The target is a CobW/HypB/UreG nucleotide-binding domain-containing protein, or possibly one domain of it: MYYKRFSVGGVANVTTLDAGLVSLVEEKVHIDAIFIMTNVWADNVIEGWIGNERVLELTDFIIITNDDLVTNPRTTTQLIEIPINLDIPAGQIFKIGIRCGAAASNILGSYNYTKLP

The starting binder is a nanobody: QVQLQESGGGLEQAGDSLRLSCAASGLTSSNYVMGWFRQAPGKEREFVAYIFWRNGYAYYTNSVKGRFTISRDNAKNTVYLQMNSLKPEDTAVYYCARLDSWVGLRRAEEYQYWGQGTQVTVSS

Folding the sequences together gives this model.
């Protein structure tokens, strides 16, 4: 079980992507999950891409509960698990990113992955 | 082993309401998605709605927004589809499904576990 950190500074009204998690021909990668937090929960979209295909599209609202997690100090330091369970095709890259609304937001966290034989 | 069983289908008239239930067993985590799909005669299975078990967030296909509501009852391990203002176009076999990933939420081929289906027929 392996982890690769990401930190993405979002830009208003556009998608910003991390460099990503690379799957190699000689060592393919299975992505188990993304652990993620954002500094601002607003009208943002969490995106995941393999090549030119968007495979993940979630409102950032999904990574919070309906209680006061946004204003609770405990929630500002807690990463949320997004289960992916996907083999990244050899020679491809899985990139996490954020599509911001009118206000820029950042995401940070880790890819959680295993290496395939 | 995850098992899903739908119930509540039947014959209704246009404008009526009906509630479908999907009882789940063998659940091992709370980080999954439950979905409702439907299949009309001679057509492919189409997405209706999904719900995140974690927090109850729901999403609907456009043709059912404002008429259908997906919900869950944690205590009963049950997902519901409340169908109001039924139309003849809603006639189909309705399927409950579970997805253990947050990728491909509206795509039937991504869902791993399926119920047997329950028939809903709406007459004009």
């Amino acid at each position: 079980m392996y982890y690769k950190r990401f930190s993405v500074g979002g830009v208003a009204n556009v998608t910003t992507l991390d460099a990503g998690l690379v799957s190699l021909v000689e060592e393919k990668v299975h992505i188990d999950a993304i652990f993620i937090m954002t500094n601002v929960w607003a009208d943002n979209v969490i995106e995941g891409w393999i090549g030119n295909e968007r495979v993940l599209e979630l409102t950032d609202f999904i990574i919070i509960t309906n209680d006061d997690l946004v204003t609770n100090p405990r929630t500002t330091t807690q990463l949320i698990e997004i289960p992916i369970n996907l083999d990244i095709p050899a020679g491809q890259i899985f990139k996490i990113g954020i599509r911001c609304g009118a206000a820029a937001s950042n995401i940070l966290g880790s890819y959680n992955y295993t290496k395939l034989p | 082993q995850v098992q899903l069983q739908e119930s509540g289908g039947g014959l209704e008239q246009a404008g009526d309401s009906l509630r479908l239930s999907c009882a789940a067993s063998g659940l091992t985590s709370s980080n999954y998605v439950m979905g409702w799909f439907r299949q009309a005669p001679g057509k492919e299975r189409e997405f209706v709605a999904y719900i995140f078990w974690r927090n109850g967030y729901a999403y609907y296909t456009n043709s059912v927004k404002g008429r259908f509501t997906i919900s869950r009852d944690n205590a009963k391990n049950t997902v519901y589809l409340q169908m109001n203002s039924l139309k003849p176009e809603d006639t189909a076999v309705y399927y409950c499904a579970r997805l253990d990933s947050w990728v491909g939420l509206r795509r039937a081929e991504e869902y791993q576990y399926w119920g047997q289906g329950t028939q809903v027929t709406v007459s004009s």

The site includes two target strand segments, around Val55 to Thr59 and Ile80 to Leu86, and a helical stretch carrying Phe61 and Ile62. It offers hydrophobic side chains beside backbone groups available for hydrogen bonding. Of the nanobody's binding loops, CDR1 lies near target Glu81, CDR2 meets the helix, and CDR3 follows target Pro83 to Asn85.

Numbering is sequential along each chain and follows no antibody scheme. All structures and outcomes here are computed predictions, so experiments might show something different.

## Variant 1: position 52

Q: What happens with aspartate in place of Phe52 in CDR2?

A: The variant underperforms the starting sequence by a wide margin in silico. Phe52 rests against target Ile62, whereas the aspartate variant has no reliable predicted pose. A short, charged side chain is probably a poor partner for this hydrophobic patch. The starting design remains the parent sequence, on which the next variant is built.

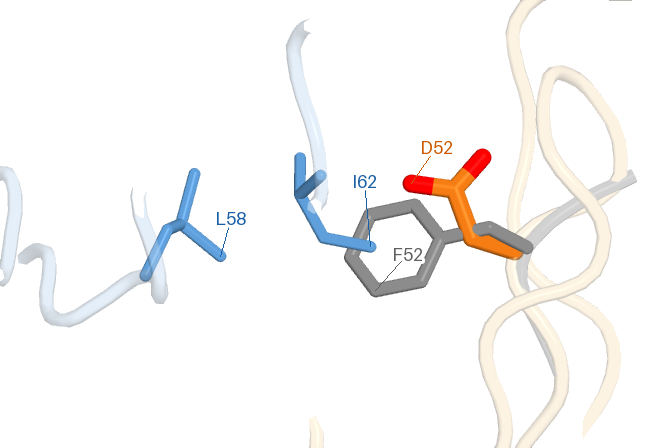
Aspartate in place of Phe52, overlaid on the parent's pose near target Leu58 and Ile62, with the old side chain gray, the new one orange and target residues blue. In every panel, a dashed line is a polar contact in that particular model; a bond that most other predictions lack is treated as absent in the text.

## Variant 2: position 107

Q: How does histidine in place of Arg107 in CDR3 fare?

A: It performs on a par with the parent sequence and is not kept. Arg107 only grazes target Glu53, and histidine makes no lasting contact, so that positive charge seems to contribute little.

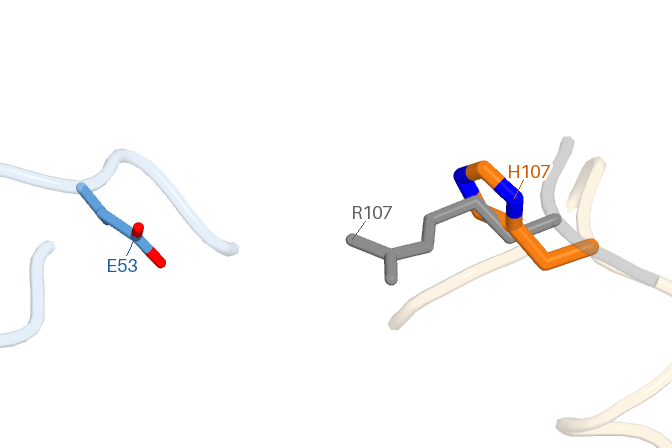
Histidine in place of Arg107, near target Glu53.

## Variant 3: positions 101 and 103

Q: What follows from proline in place of Ser101 and isoleucine in place of Val103, both in CDR3?

A: In silico, the pair greatly underperforms and is dropped. In the parent sequence, Ser101 hydrogen-bonds to the backbone of target Ile84, while Val103 lies against target Val55 and Ile84. The variant cannot be placed with confidence. Proline lacks the hydroxyl and restricts the backbone, making it a plausible cause, but this variant does not separate the mutations.

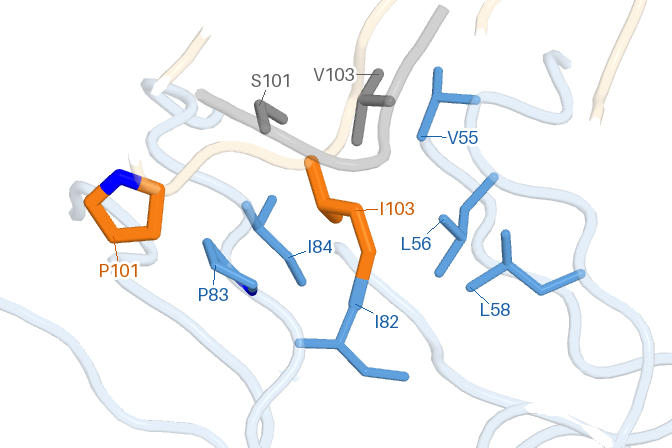
Proline in place of Ser101 and isoleucine in place of Val103, near target Val55, Pro83 and Ile84.

## Variant 4: position 31

Q: What does isoleucine in place of Asn31 do in CDR1?

A: It underperforms heavily in silico, so Asn31 stays. The asparagine hydrogen-bonds to the backbone of target Glu81 and leans on target Pro83. Isoleucine's side chain cannot form hydrogen bonds, which may be why no dependable pose emerges.

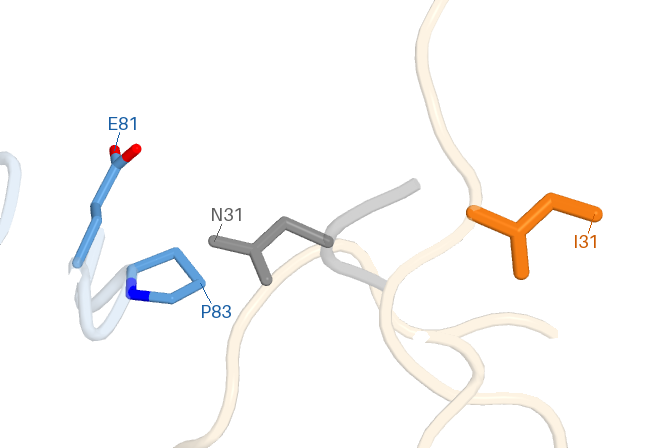
Isoleucine in place of Asn31, overlaid on the parent's pose near target Glu81 and Pro83.

## Variant 5: position 102

Q: What is the effect of alanine in place of Trp102 in CDR3?

A: This variant outperforms the parent sequence in silico and replaces it. Tryptophan touches target Leu58, Ile62, Ile82 and Pro83. Alanine gives up that packing but keeps the backbone-to-backbone hydrogen bond with Pro83. Meanwhile, binder Arg54 leaves target Ile80 and forms a salt bridge with target Glu81.

The backbone bond may be what matters here, with the smaller residue letting the loops settle more comfortably. Extensive contact does not guarantee that a side chain helps.

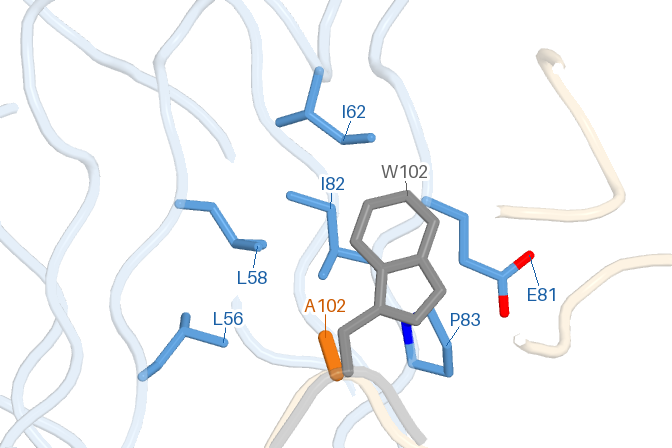
Alanine in place of Trp102, near target Leu58, Ile62, Ile82 and Pro83.

## Variant 6: positions 33 and 103

Q: How does the binder respond to isoleucine in place of Val33 in CDR1 and isoleucine in place of Val103 in CDR3?

A: The pair outperforms in silico, and both mutations carry forward. Where Val103 now touches only target Val55, Ile103 also reaches target Ile84 and Leu86. Ile33 brushes target Pro83, whereas Val33 has no persistent contact, and binder Asn55 gains packing against target Ile64. Slightly larger hydrophobic side chains probably fill the site better, though neither mutation can be credited alone.

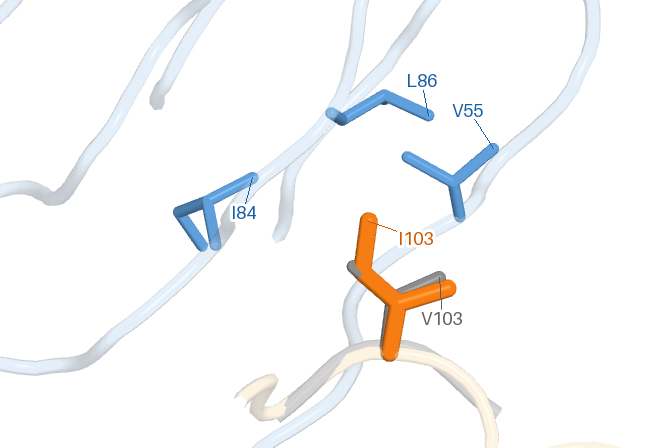
Isoleucine in place of Val103, near target Val55, Ile84 and Leu86.

## Variant 7: positions 54, 55 and 102

Q: What about asparagine in place of Arg54 and leucine in place of Asn55 in CDR2, with phenylalanine in place of Ala102 in CDR3?

A: The combination underperforms severely in silico and is discarded. No convincing pose is found. The mutations remove the arginine that pairs with target Glu81 and the asparagine that bonds to the backbone of target Ile62, while restoring bulk beside target Pro83. Any of these changes could contribute.

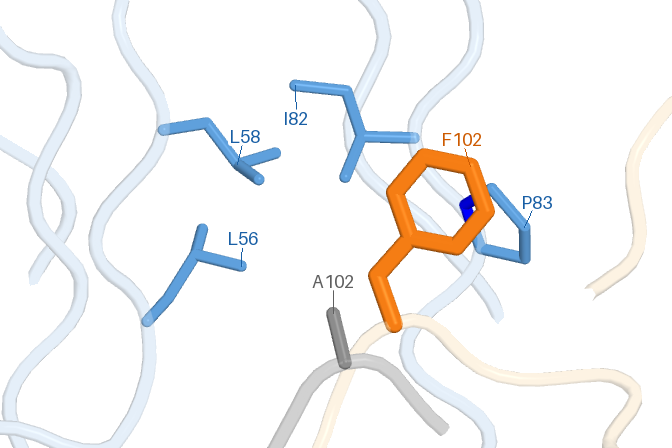
Phenylalanine in place of Ala102, near target Leu56, Leu58, Ile82 and Pro83.

## Variant 8: position 104

Q: How does serine in place of Gly104 in CDR3 compare?

A: It underperforms the parent sequence in silico and is set aside. Glycine has no stable target contact, while serine adds a backbone-to-backbone hydrogen bond with target Val55. The contacts do not explain the decline.

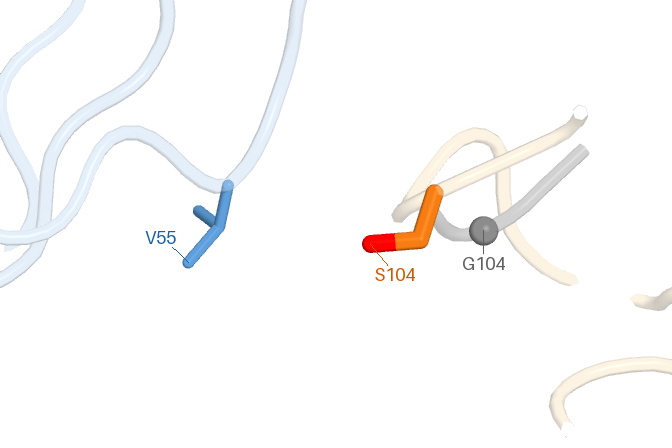
Serine in place of Gly104, near target Val55.

## Variant 9: positions 52 and 105

Q: What comes of isoleucine in place of Phe52 in CDR2 and tyrosine in place of Leu105 in CDR3?

A: The variant strongly underperforms in silico, leaving the parent sequence unchanged. Phe52 sits against target Leu58 and Ile62, and Leu105 just reaches that same leucine. With both mutated, the pose becomes uncertain. The patch may need the flat ring at 52, or lack room for tyrosine at 105, or both.

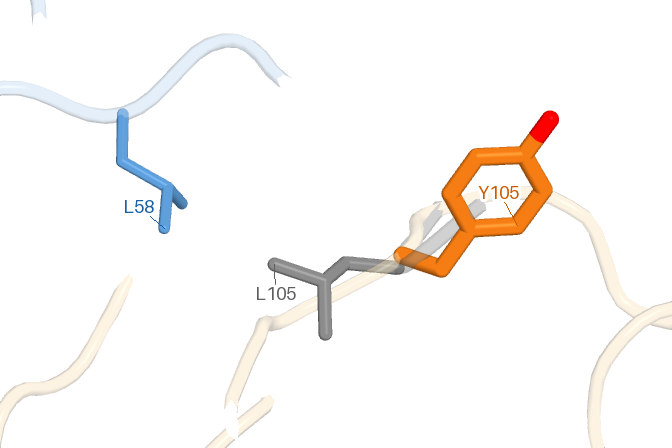
Tyrosine in place of Leu105, overlaid on the parent's pose near target Leu58.

## Variant 10: positions 55, 104 and 110

Q: What happens with tyrosine in place of Asn55 in CDR2, plus serine in place of Gly104 and serine in place of Glu110 in CDR3?

A: Together they outperform in silico, giving a new parent sequence. Asn55 bonds to the backbone of target Ile62 and touches target Ile64. Tyr55 instead lies against target Ile62, Ile80 and Glu81 and bonds to the Glu81 backbone. Binder Tyr57 trades packing for hydrogen bonding with target Thr59. Ser104 again pairs with the backbone of target Val55, and position 110 has no regular contact before or after.

Tyrosine's ring and hydroxyl plausibly suit this mix of hydrophobic surface and open backbone. Since Ser104 underperforms alone, the gain presumably comes from the other mutations or from the combination.

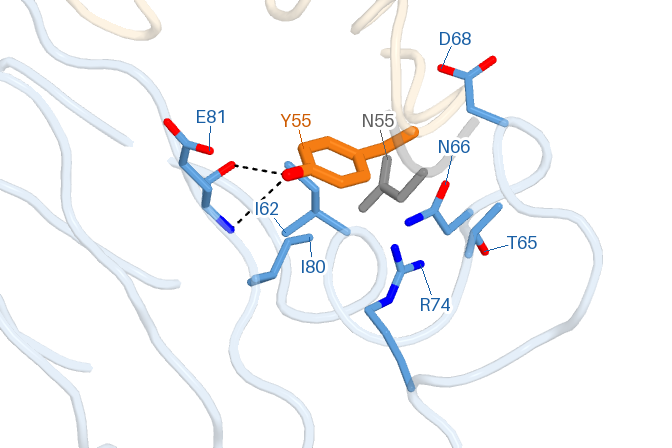
Tyrosine in place of Asn55, near target Ile62, Asn66, Ile80 and Glu81.

## Variant 11: position 99

Q: What does serine in place of Leu99 in CDR3 do?

A: It outperforms the parent sequence in silico and is kept. Neither residue steadily contacts the target. Elsewhere, binder Ile103 loses contact with target Leu56, and binder Arg106 approaches the likewise positive target Arg54. These changes do not account for the gain, which might reflect an indirect effect on loop shape.

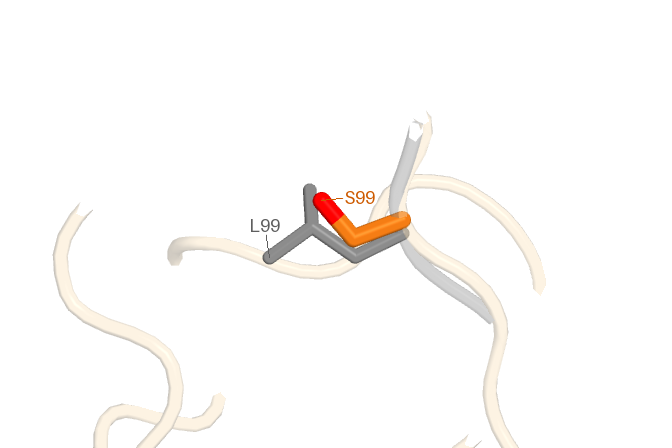
Serine in place of Leu99, with no target residue close enough to show.

## Variant 12: positions 57, 100 and 103

Q: How does tryptophan in place of Tyr57 in CDR2 fare alongside serine in place of Asp100 and serine in place of Ile103 in CDR3?

A: This set underperforms by a large margin in silico and is dropped. Tyr57 covers target Leu58, Thr59, Phe61 and Ile62 and hydrogen-bonds to Thr59. In a shifted pose, Trp57 instead meets target Ile62, Ile63, Ile80 and Ile82, bonding to the Ile62 backbone, while binder Phe52 and Tyr55 lose their hold on that residue.

Ser103 retains target Val55 but loses Ile84, and Ser100 preserves the backbone bond to target Asn85. The larger ring may displace its neighbors, although reduced hydrophobic packing at 103 could also matter.

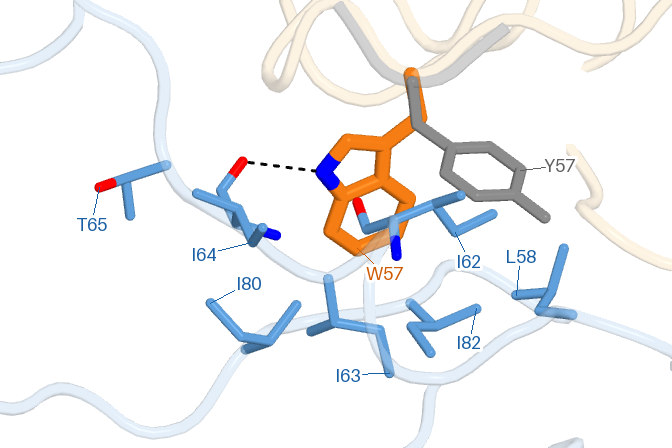
Tryptophan in place of Tyr57, near target Ile62, Ile63, Ile80 and Ile82.

## Variant 13: positions 102 and 104

Q: What about lysine in place of Ala102 and methionine in place of Ser104, both in CDR3?

A: The parent sequence far outperforms this variant in silico and is retained. Its small residues pair backbone to backbone with target Pro83 and Val55, respectively, while the variant has no trustworthy pose. One or both long side chains may obstruct that close approach, and burying lysine's charge could add a cost.

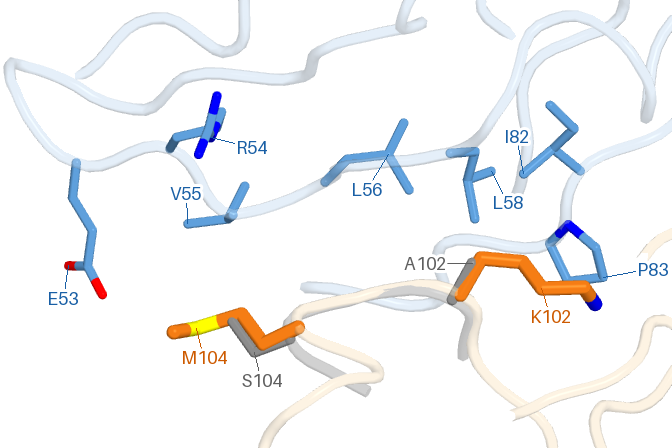
Lysine in place of Ala102 and methionine in place of Ser104, near target Val55, Leu58 and Pro83.

## Variant 14: position 101

Q: What is the effect of leucine in place of Ser101 in CDR3?

A: Leucine underperforms sharply in silico and is rejected. Serine touches target Ile84 and bonds to its backbone, whereas leucine rests on target Asn85. Binder Ala102 gains packing against target Pro83, but binder Tyr57 loses target Leu58, and the hydrogen bonds from binder Asn31 and Asp100 to target Glu81 and Asn85 disappear. Swapping the small hydroxyl group for bulk appears to disturb all three loops.

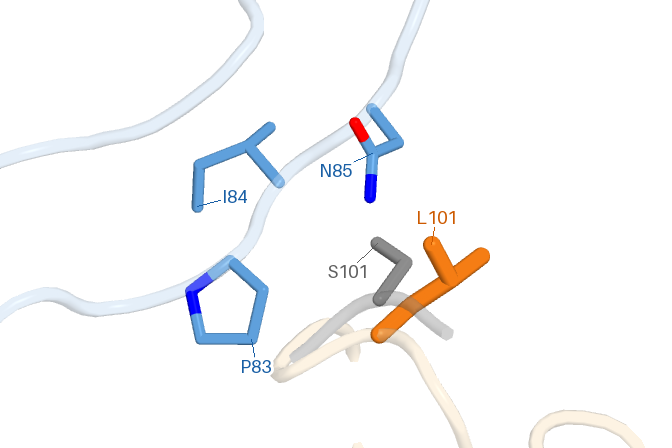
Leucine in place of Ser101, near target Pro83, Ile84 and Asn85.

## Variant 15: position 56

Q: How does arginine in place of Gly56 in CDR2 compare?

A: It roughly matches the parent sequence in silico, so glycine stays. Gly56 has no sustained contact, and arginine only skims target Asp67. The opposite charges probably meet too loosely to matter.

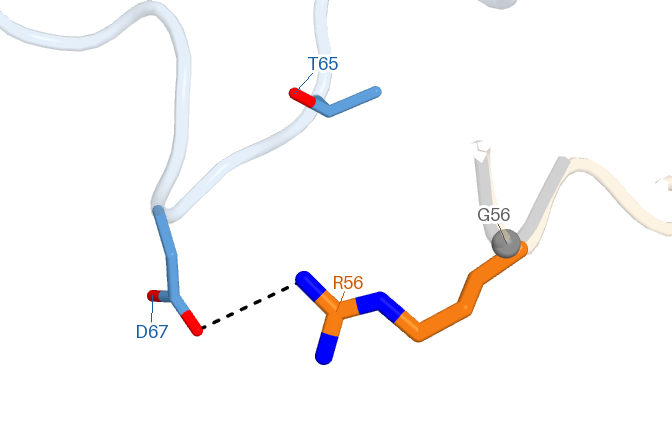
Arginine in place of Gly56, near target Thr65 and Asp67.

## Variant 16: position 101

Q: What happens with phenylalanine in place of Ser101 in CDR3?

A: In silico it greatly underperforms, and serine is kept. The ring touches target Ile84 and Asn85, but serine's hydrogen bond is gone, as is the bond from the backbone of binder Asp100 to Asn85. As with leucine, hydrophobic packing seems unable to replace these polar contacts.

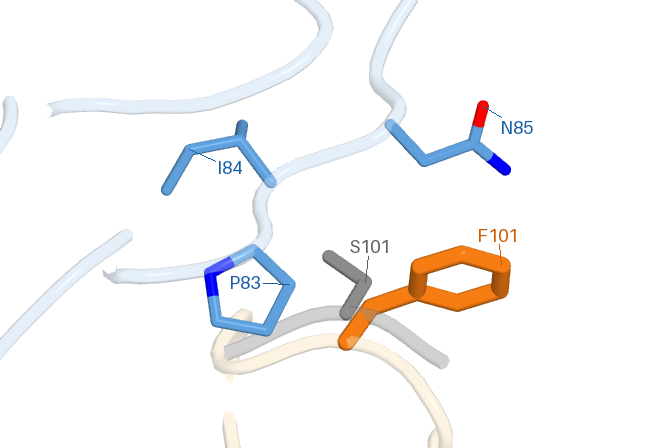
Phenylalanine in place of Ser101, near target Pro83, Ile84 and Asn85.

## What this target wants

The best design overall is variant 11: QVQLQESGGGLEQAGDSLRLSCAASGLTSSNYIMGWFRQAPGKEREFVAYIFWRYGYAYYTNSVKGRFTISRDNAKNTVYLQMNSLKPEDTAVYYCARSDSAISLRRAESYQYWGQGTQVTVSS

It carries the new residues Ile33, Tyr55, Ser99, Ala102, Ile103, Ser104 and Ser110. It far outperforms the starting nanobody in silico, with a confidently predicted interface.

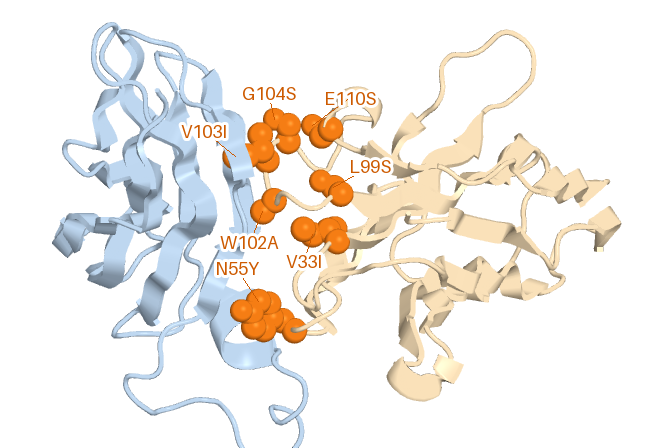
The final complex, with the target pale blue, the binder pale orange and side chains that differ from the start as orange spheres.

The predictions favor a CDR3 that hydrogen-bonds closely along the target, with binder Asp100, Ser101 and Ala102 meeting target Asn85, Ile84 and Pro83. They prefer a small hydroxyl-bearing side chain at 101 and alanine over tryptophan at 102. Hydrophobic Ile103 covers target Val55 and Ile84, though it is never tested alone. Ser104 bonds to target Val55 without a demonstrated benefit of its own, while Ser99 helps without steady contact.

In CDR2, the favored arrangement is aromatic Phe52, Tyr55 and Tyr57 around target Ile62, with the tyrosines also supplying hydrogen bonds. In CDR1, polar Asn31 bonds to the backbone of target Glu81. Binder Arg54, framework Arg72 and Arg106 form modelled salt bridges with target Glu81, Asp67 and Glu57, respectively.

The predictions argue against aspartate at binder position 52, isoleucine at 31 and bulk at 101. On the less certain evidence of combined mutations, they also discourage long side chains at 102 and 104, and changes that pull the CDR2 rings away from target Ile62.